# Shaping a nanobody against a Flavobacterium DUF6881 protein

The target is a DUF6881 domain-containing protein from Flavobacterium, possibly one domain of it: MKYYKINWTHEFIEEPFLVFIEINENGFEEKKIEFYKDSVIKIASNDFERETFLNPDKFYIEDYNYQSYKERISAVEISKIYFNMEWEKAIHMQCTNMPL

The starting binder is a nanobody, numbered sequentially rather than by an antibody scheme: QVQLVESGGRLVQTGGSLRLSCAASGDDFRKTVLGWFRQAPGKEREFVAAISRDGRVTYYADSVAGRFTISRDNAKNTVALQMNSLKPEDTAIYYCAASYIRLREGPYRYWGQGTQVTVSS

Predicted complex (target, then binder):
Amino acid sequence: MKYYKINWTHEFIEEPFLVFIEINENGFEEKKIEFYKDSVIKIASNDFERETFLNPDKFYIEDYNYQSYKERISAVEISKIYFNMEWEKAIHMQCTNMPL
Amino acid sequence: QVQLVESGGRLVQTGGSLRLSCAASGDDFRKTVLGWFRQAPGKEREFVAAISRDGRVTYYADSVAGRFTISRDNAKNTVALQMNSLKPEDTAIYYCAASYIRLREGPYRYWGQGTQVTVSS
């Protein structure tokens, strides 16, 4: 398993500005956390794809190195511990934001 | 995998209108951001327009803003580009593109073969 933090600078109201992903040994996403403006958080895993989706393509870090006039994206590898802390925080936020 | 096929490119007069269509096949069309790019002879391919996965948010290059409209139909797996007030500088091969990464102007992984648009004086 490998873990990545993706920073995405843009003015698109409906896209996340920060994304965390877990990548399996075959290079595919297994968990994703998306942080949106106004404190909205969306998550996806193999068992849960309601508000956002796992990318069905193989992950290549070079696809996350782009800059234009309107957007910039970069990705860095992070530790499992750092990802798991963010994942557990996101799960708690989902439980709080889903009152039933 | 996504497969894309453009249609609708032809010769039109300056000030005319034209609608391009792109048919997609494959799984997970709803999970893609869709875009249109164009390439004039001897120039680099350039961004034209993009549309969000649900079709609610659109983005345009400054050179086409107010003249072009991108739309998508997720039930029919299509994306379209309505081009109004066409100028000779709009002459290019137009490409439909799709991405799961959701960058608007950034790298797209899936591309159509292109359709030629020629705008005459």

The target site combines aromatic and greasy side chains (Trp8, Phe12, Phe53, Tyr66, Ile73) with acidic ones (Glu14, Glu15, Glu34, Asp57, Asp63, Glu71), many on loops. The binder reaches it mainly through CDR3, assisted by CDR1 and CDR2. Nothing here was measured: all structures and binding effects are computational predictions.

Each step makes several swaps in the binder and is compared with the parent sequence, the best design so far. Because swaps arrive together, explanations are inferences.

## The surface around target Trp8 and Ile73

What happens with Arg53Glu in CDR2, plus Leu103Arg and Tyr110Asp in CDR3? The design ranks far worse, and the parent sequence stays. Binder Leu103 nestles among target Trp8, Tyr66, Glu71 and Ile73, whereas arginine gives up Trp8 and Ile73, plausibly leaving a greasy patch uncovered. Binder Asp110 loses tyrosine's hydrogen bond to target Asp57, and the new Glu53 sits near the like charge of target Glu15.

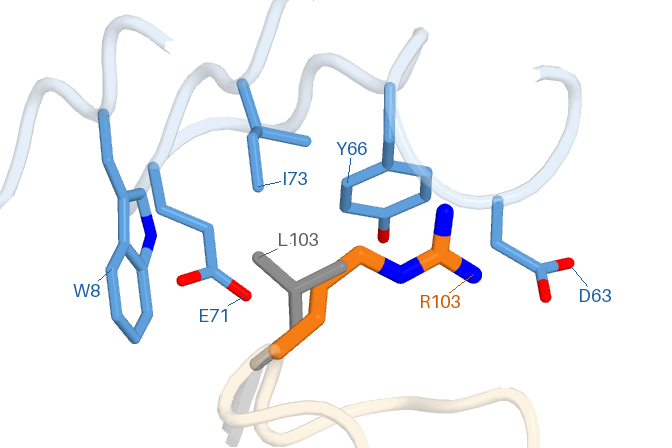
Leu103Arg near target Trp8, Tyr66, Glu71 and Ile73, with the old side chain gray, the new one orange and target residues blue. These views use one predicted model apiece and draw its polar contacts as dashes; a bond that most other predictions lack is treated as absent in the text.

How do Lys31Leu in CDR1 and Leu103Ile fare? They rank worse and are dropped. Binder Leu31 still meets target Phe53 but cannot make lysine's salt bridge to Glu49. Isoleucine, which branches nearer the backbone than leucine, keeps target Trp8 and Ile73 but misses Tyr66 and Glu71.

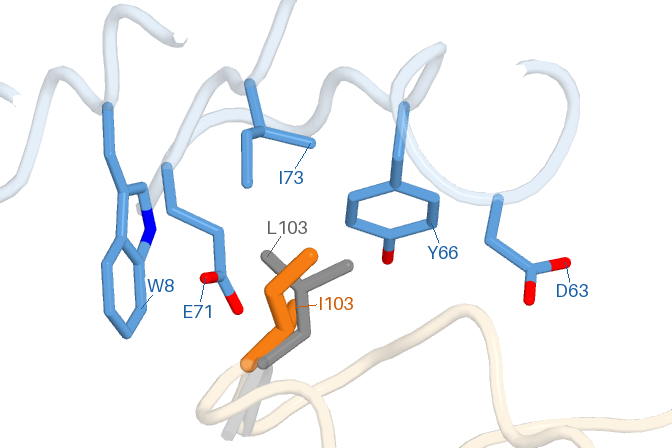
Leu103Ile with target Trp8, Tyr66, Glu71 and Ile73.

What about Val57Arg in CDR2 with Leu103Trp? This pair ranks far worse and is discarded. Binder Arg57 adds a salt bridge to target Glu14, but the bulky tryptophan lies against target Asp63, Tyr64 and Ile73, abandoning Trp8, Tyr66 and Glu71. It may be too large for leucine's place.

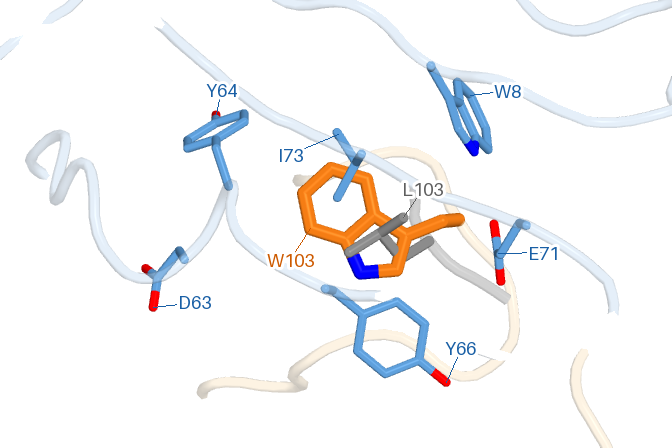
Leu103Trp with target Trp8, Asp63, Tyr64, Tyr66 and Ile73.

## The target's Phe12–Glu15 loop and its neighbours

Where do Asp28Asn in CDR1, Arg53Asp and Arg104Tyr in CDR3 lead? The design ranks better and becomes the parent sequence. Binder Tyr104 trades arginine's salt bridge with target Glu15 for a hydrogen bond, keeps Phe12 and the backbone bond to Glu71, and adds Trp8. Binder Asn28 and Asp53 settle against target Pro56 and Phi53's aromatic neighbourhood respectively, Asp53 touching Phe53 itself. Closer packing may help at any of the three positions.

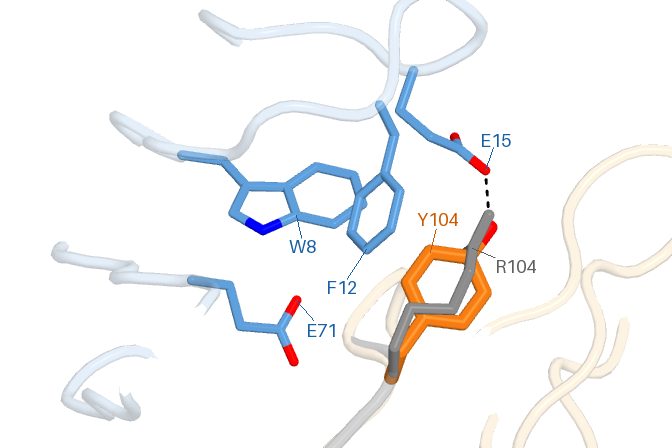
Arg104Tyr with target Trp8, Phe12, Glu15 and Glu71.

What follows from Tyr104Asn, Glu105Leu and Arg109Ile, all in CDR3? The result ranks far worse, so none is kept. The small Asn104 only grazes the target, and Leu105 loses hydrogen bonds to target Tyr66 and Ser68. Uncharged Ile109 cannot replace arginine's salt bridges to target Asp57 and Asp63.

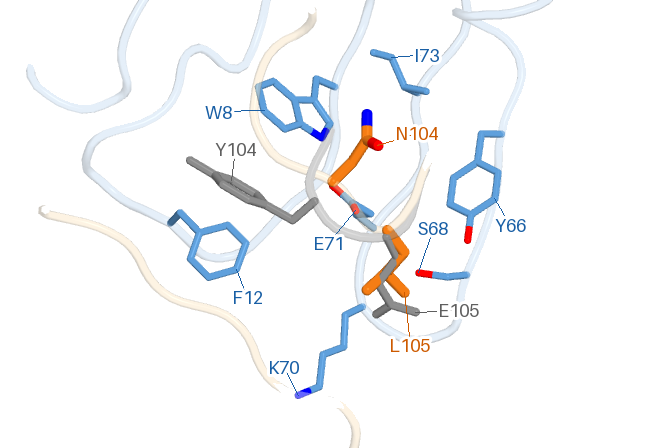
Glu105Leu and Tyr104Asn near target Trp8, Phe12, Tyr66, Ser68 and Glu71.

How does the pairing of Tyr104His and Glu105Asn compare? It ranks worse, leaving the parent sequence in place. Histidine covers the same target residues as tyrosine but lacks the hydrogen bond to Glu15. Binder Asn105 retains its backbone bonds while losing the one to target Ser68, perhaps through shorter reach.

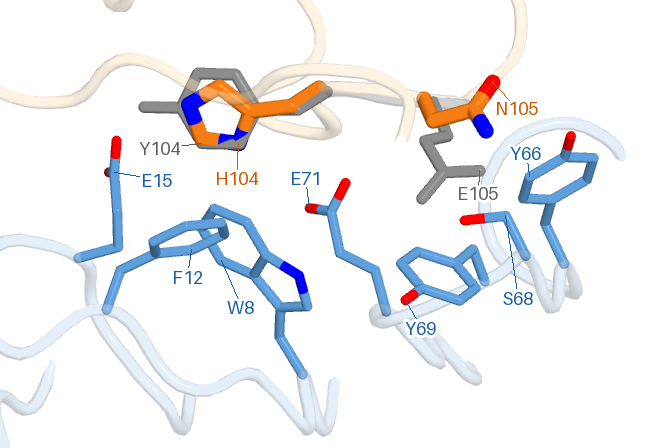
Tyr104His and Glu105Asn with target Trp8, Phe12, Glu15, Tyr66, Ser68 and Glu71.

What comes of Ser52Asp in CDR2 with Tyr104Glu? The design ranks worse and is set aside. Both swaps put negative charge beside target Glu15, where repulsion is likely. Binder Glu104 also loses the ring's contact with target Trp8.

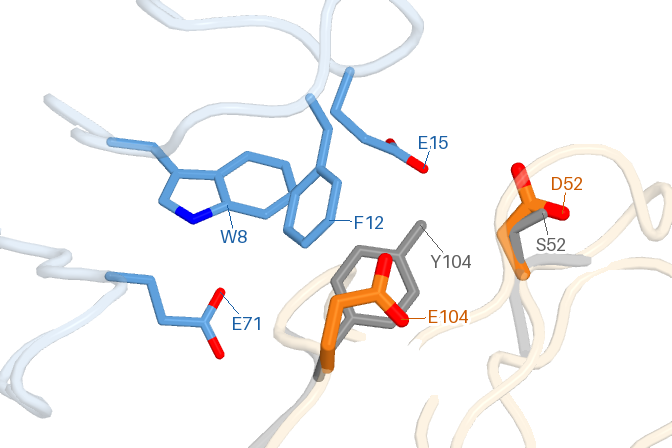
Tyr104Glu and Ser52Asp with target Trp8, Phe12, Glu15 and Glu71.

## The target's Phe53–Asp57 loop and the CDR3 contacts

What do Asp53Trp and Arg109Lys bring? Together they rank better, and both enter the parent sequence. Binder Trp53 meets target Phe53 as aspartate did, but offers a broad aromatic face that may suit it better. Binder Lys109 keeps the salt bridge to target Asp57 while shedding arginine's links to Lys58, Tyr60 and Asp63, so the contacts alone do not explain the gain.

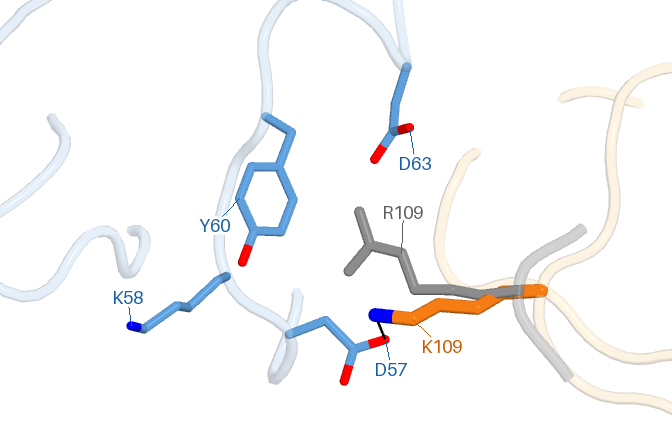
Arg109Lys with target Asp57, Lys58, Tyr60 and Asp63.

How does the binder take Arg56Tyr in CDR2, with Tyr100Thr and Glu105Leu in CDR3? It ranks far worse, and the swaps are dropped. Binder Tyr56 removes a like charge near target Lys42 but finds no lasting partner. Binder Thr100 gains hydrogen bonds to target Asn55 and Asp57 yet leaves Pro56, while Leu105 lies along target Ser68 to Lys70 without the backbone bond to Tyr66. The new contacts apparently do not repay the losses.

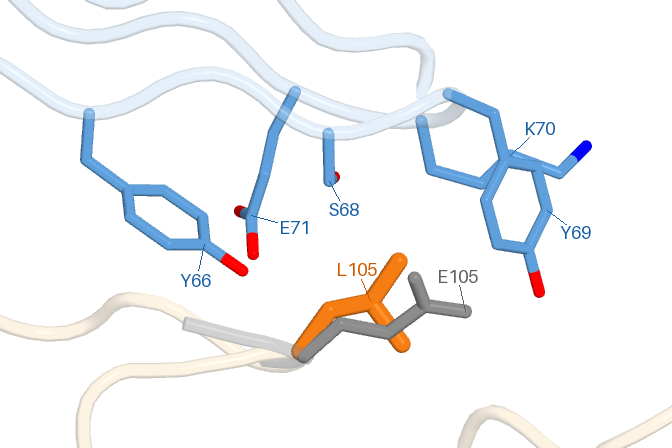
Glu105Leu with target Tyr66, Ser68, Tyr69, Lys70 and Glu71.

And Tyr100Pro, Arg102Lys and Tyr104Gly? This design ranks far worse and is discarded. Its placement is too uncertain to read new contacts from. In the parent sequence, binder Arg102 rests on target Trp8, forms salt bridges with Glu15 and Glu34, and hydrogen-bonds to Tyr36 and Thr52. Lysine has fewer bonding groups, and proline and glycine may reshape CDR3.

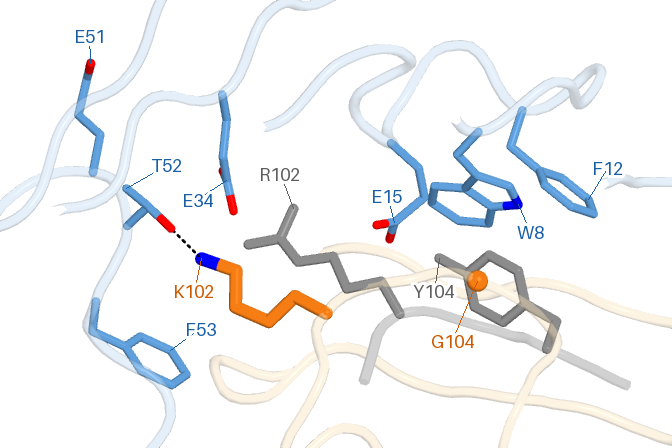
Arg102Lys and Tyr104Gly with target Trp8, Phe12, Glu15 and Glu34.

What is the effect of Tyr100Gln, Ile101Gly and Pro107Val in CDR3? They rank far worse, so the parent sequence stands. Binder Gln100 bonds to the backbone of target Lys58 but leaves Pro56. Glycine removes the side chain that met target Asp63 and Tyr64, and Val107 touches Asp63 instead of Tyr66. Binder Lys109 also loses its salt bridge, suggesting a wider disturbance of the loop.

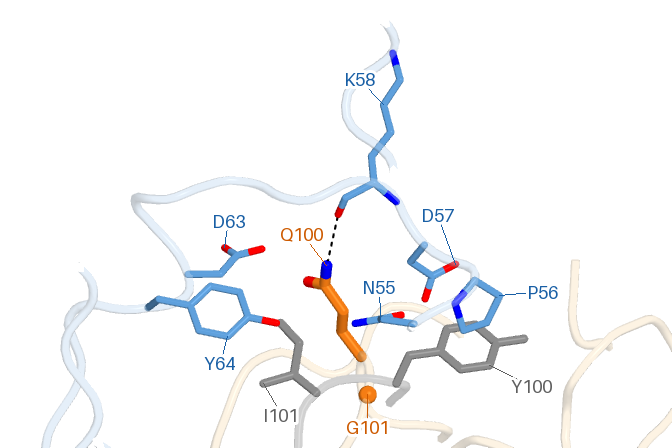
Tyr100Gln and Ile101Gly with target Pro56, Asp57, Lys58, Asp63 and Tyr64.

How do Val57Phe, Arg102Ser and Pro107Tyr turn out? The trio ranks far worse and goes no further. Binder Ser102 keeps only target Trp8, forfeiting arginine's whole polar network, a likely cost. Binder Phe57 loses target Phe12. Added contacts from binder Tyr107 to target Asp63 and Asn65 do not rescue the design.

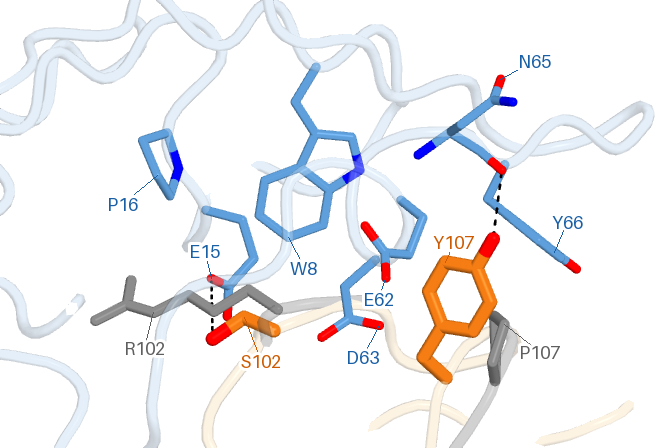
Arg102Ser and Pro107Tyr with target Trp8, Glu15, Asp63, Asn65 and Tyr66.

What of Tyr100Glu, Leu103Ile and Tyr110Asn? Far worse is how these rank, and none is carried forward. Binder Glu100 leaves target Pro56 and brings an acid against Asp57. That aspartate also loses its hydrogen bond from binder position 110 and its salt bridge from Lys109. Binder Ile103 again misses target Glu71.

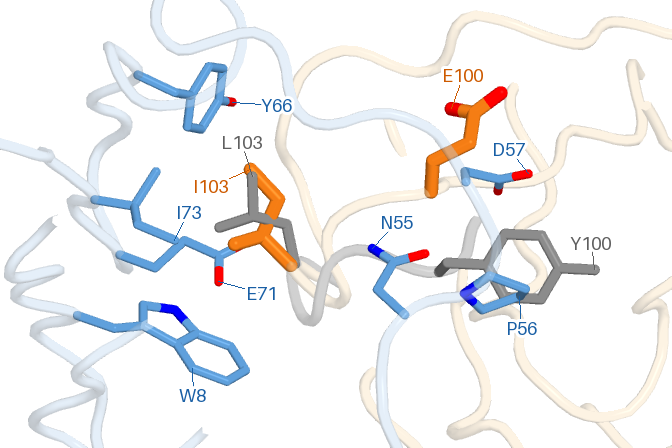
Leu103Ile and Tyr100Glu with target Trp8, Pro56, Asp57, Glu71 and Ile73.

## Where CDR2 and CDR3 meet target Glu15

What changes with Trp53Ile, Tyr104Ile and Gly106His in CDR3? The design ranks worse and is not kept. Binder Ile53 still meets target Phe53, with a smaller surface, and His106 gains Tyr66. Binder Ile104 holds target Phe12 and the backbone bond to Glu71 but releases Trp8 and Glu15. The contacts do not single out a cause.

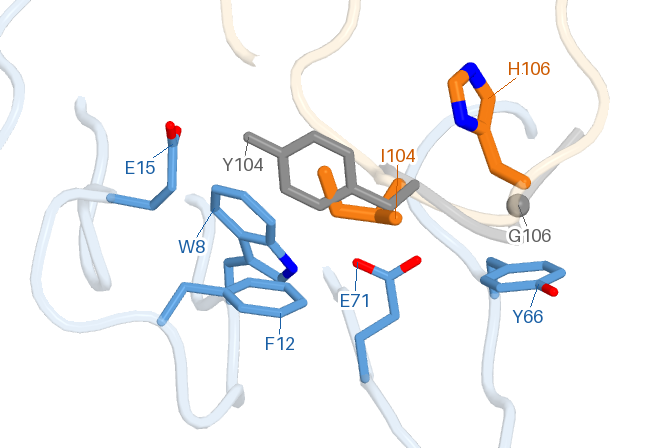
Tyr104Ile and Gly106His with target Trp8, Phe12, Glu15, Tyr66 and Glu71.

Where do Tyr100Gln, Arg102Leu and Tyr104Val land? They rank far worse, leaving the parent sequence unchanged. Binder Leu102 finds greasy partners in target Trp8, Val19 and Ile73, but cannot pair with Glu15 and Glu34, probably a poor exchange. Binder Gln100 loses target Asp57, while Val104 keeps tyrosine's neighbours without the hydrogen bond to Glu15.

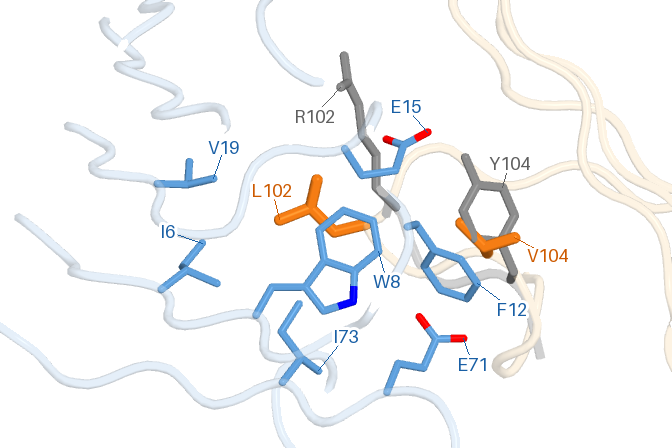
Arg102Leu and Tyr104Val with target Trp8, Phe12, Glu15, Val19 and Ile73.

How about Leu34Val in CDR1, Val57Thr and Tyr104Leu? This combination ranks better and becomes the parent sequence. Binder Leu104 makes the same contacts that isoleucine did, so the difference may lie elsewhere. Binder Thr57 now supplies a hydrogen bond to target Glu15, possibly standing in for tyrosine's, and binder Arg56 gains a salt bridge to Glu14. Neither residue at binder position 34 holds a contact with the target.

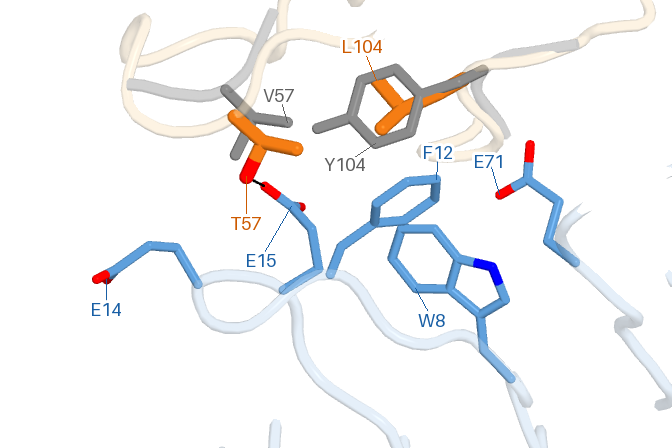
Tyr104Leu and Val57Thr with target Phe12, Glu14, Glu15 and Glu71.

What results from Ser52Asp, Tyr100Asp and Leu103Tyr? The design ranks far worse and is dropped. Binder Asp52 and Asp100 face like charges at target Glu15 and Asp57, and position 100 again leaves Pro56. Binder Tyr103 gains target Tyr66 and a bond to the Asp63 backbone, but loses Glu71.

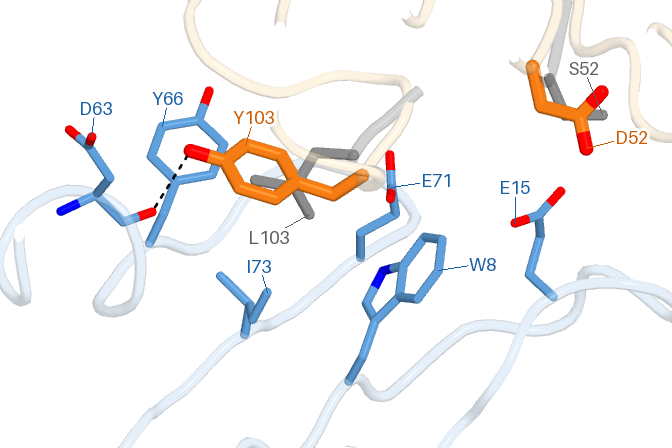
Leu103Tyr and Ser52Asp with target Trp8, Glu15, Asp63, Tyr66 and Ile73.

## The interface as a whole

The best design carries Asp28Asn, Leu34Val, Arg53Trp, Val57Thr, Arg104Leu and Arg109Lys. It ranks far better than the start, with a confidently predicted interface: QVQLVESGGRLVQTGGSLRLSCAASGDNFRKTVVGWFRQAPGKEREFVAAISWDGRTTYYADSVAGRFTISRDNAKNTVALQMNSLKPEDTAIYYCAASYIRLLEGPYKYWGQGTQVTVSS

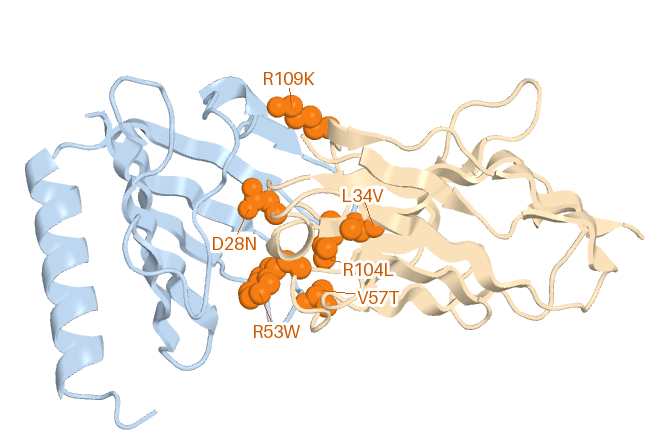
The final complex, with the target pale blue, the binder pale orange and side chains that differ from the start as orange spheres.

The predictions favor a CDR3 built around binder Tyr100, Arg102 and Leu103: an aromatic ring over target Pro56 and Asp57, an arginine pairing with Glu15 and Glu34, and a leucine fitted against Trp8 and Ile73. Every design replacing one of these ranks worse, though always alongside other swaps. Binder Ile101, Glu105 and Pro107 also appear worth keeping along the target's Asp63–Glu71 stretch.

Binder position 104 is more adaptable, accepting tyrosine, or leucine alongside Thr57, against target Phe12. The better designs keep a hydrogen-bond donor at position 104 or 57 for target Glu15, and serve target Asp57 with a positive charge at 109 and tyrosine at 110. A large aromatic at binder position 53 appears to suit target Phe53.

The predictions disfavor adding acids at binder positions 52, 100 or 104, placing charge or bulk at 103, and cutting contacting CDR3 side chains down to glycine. Extra contacts elsewhere do not appear to make up for losing the central ones.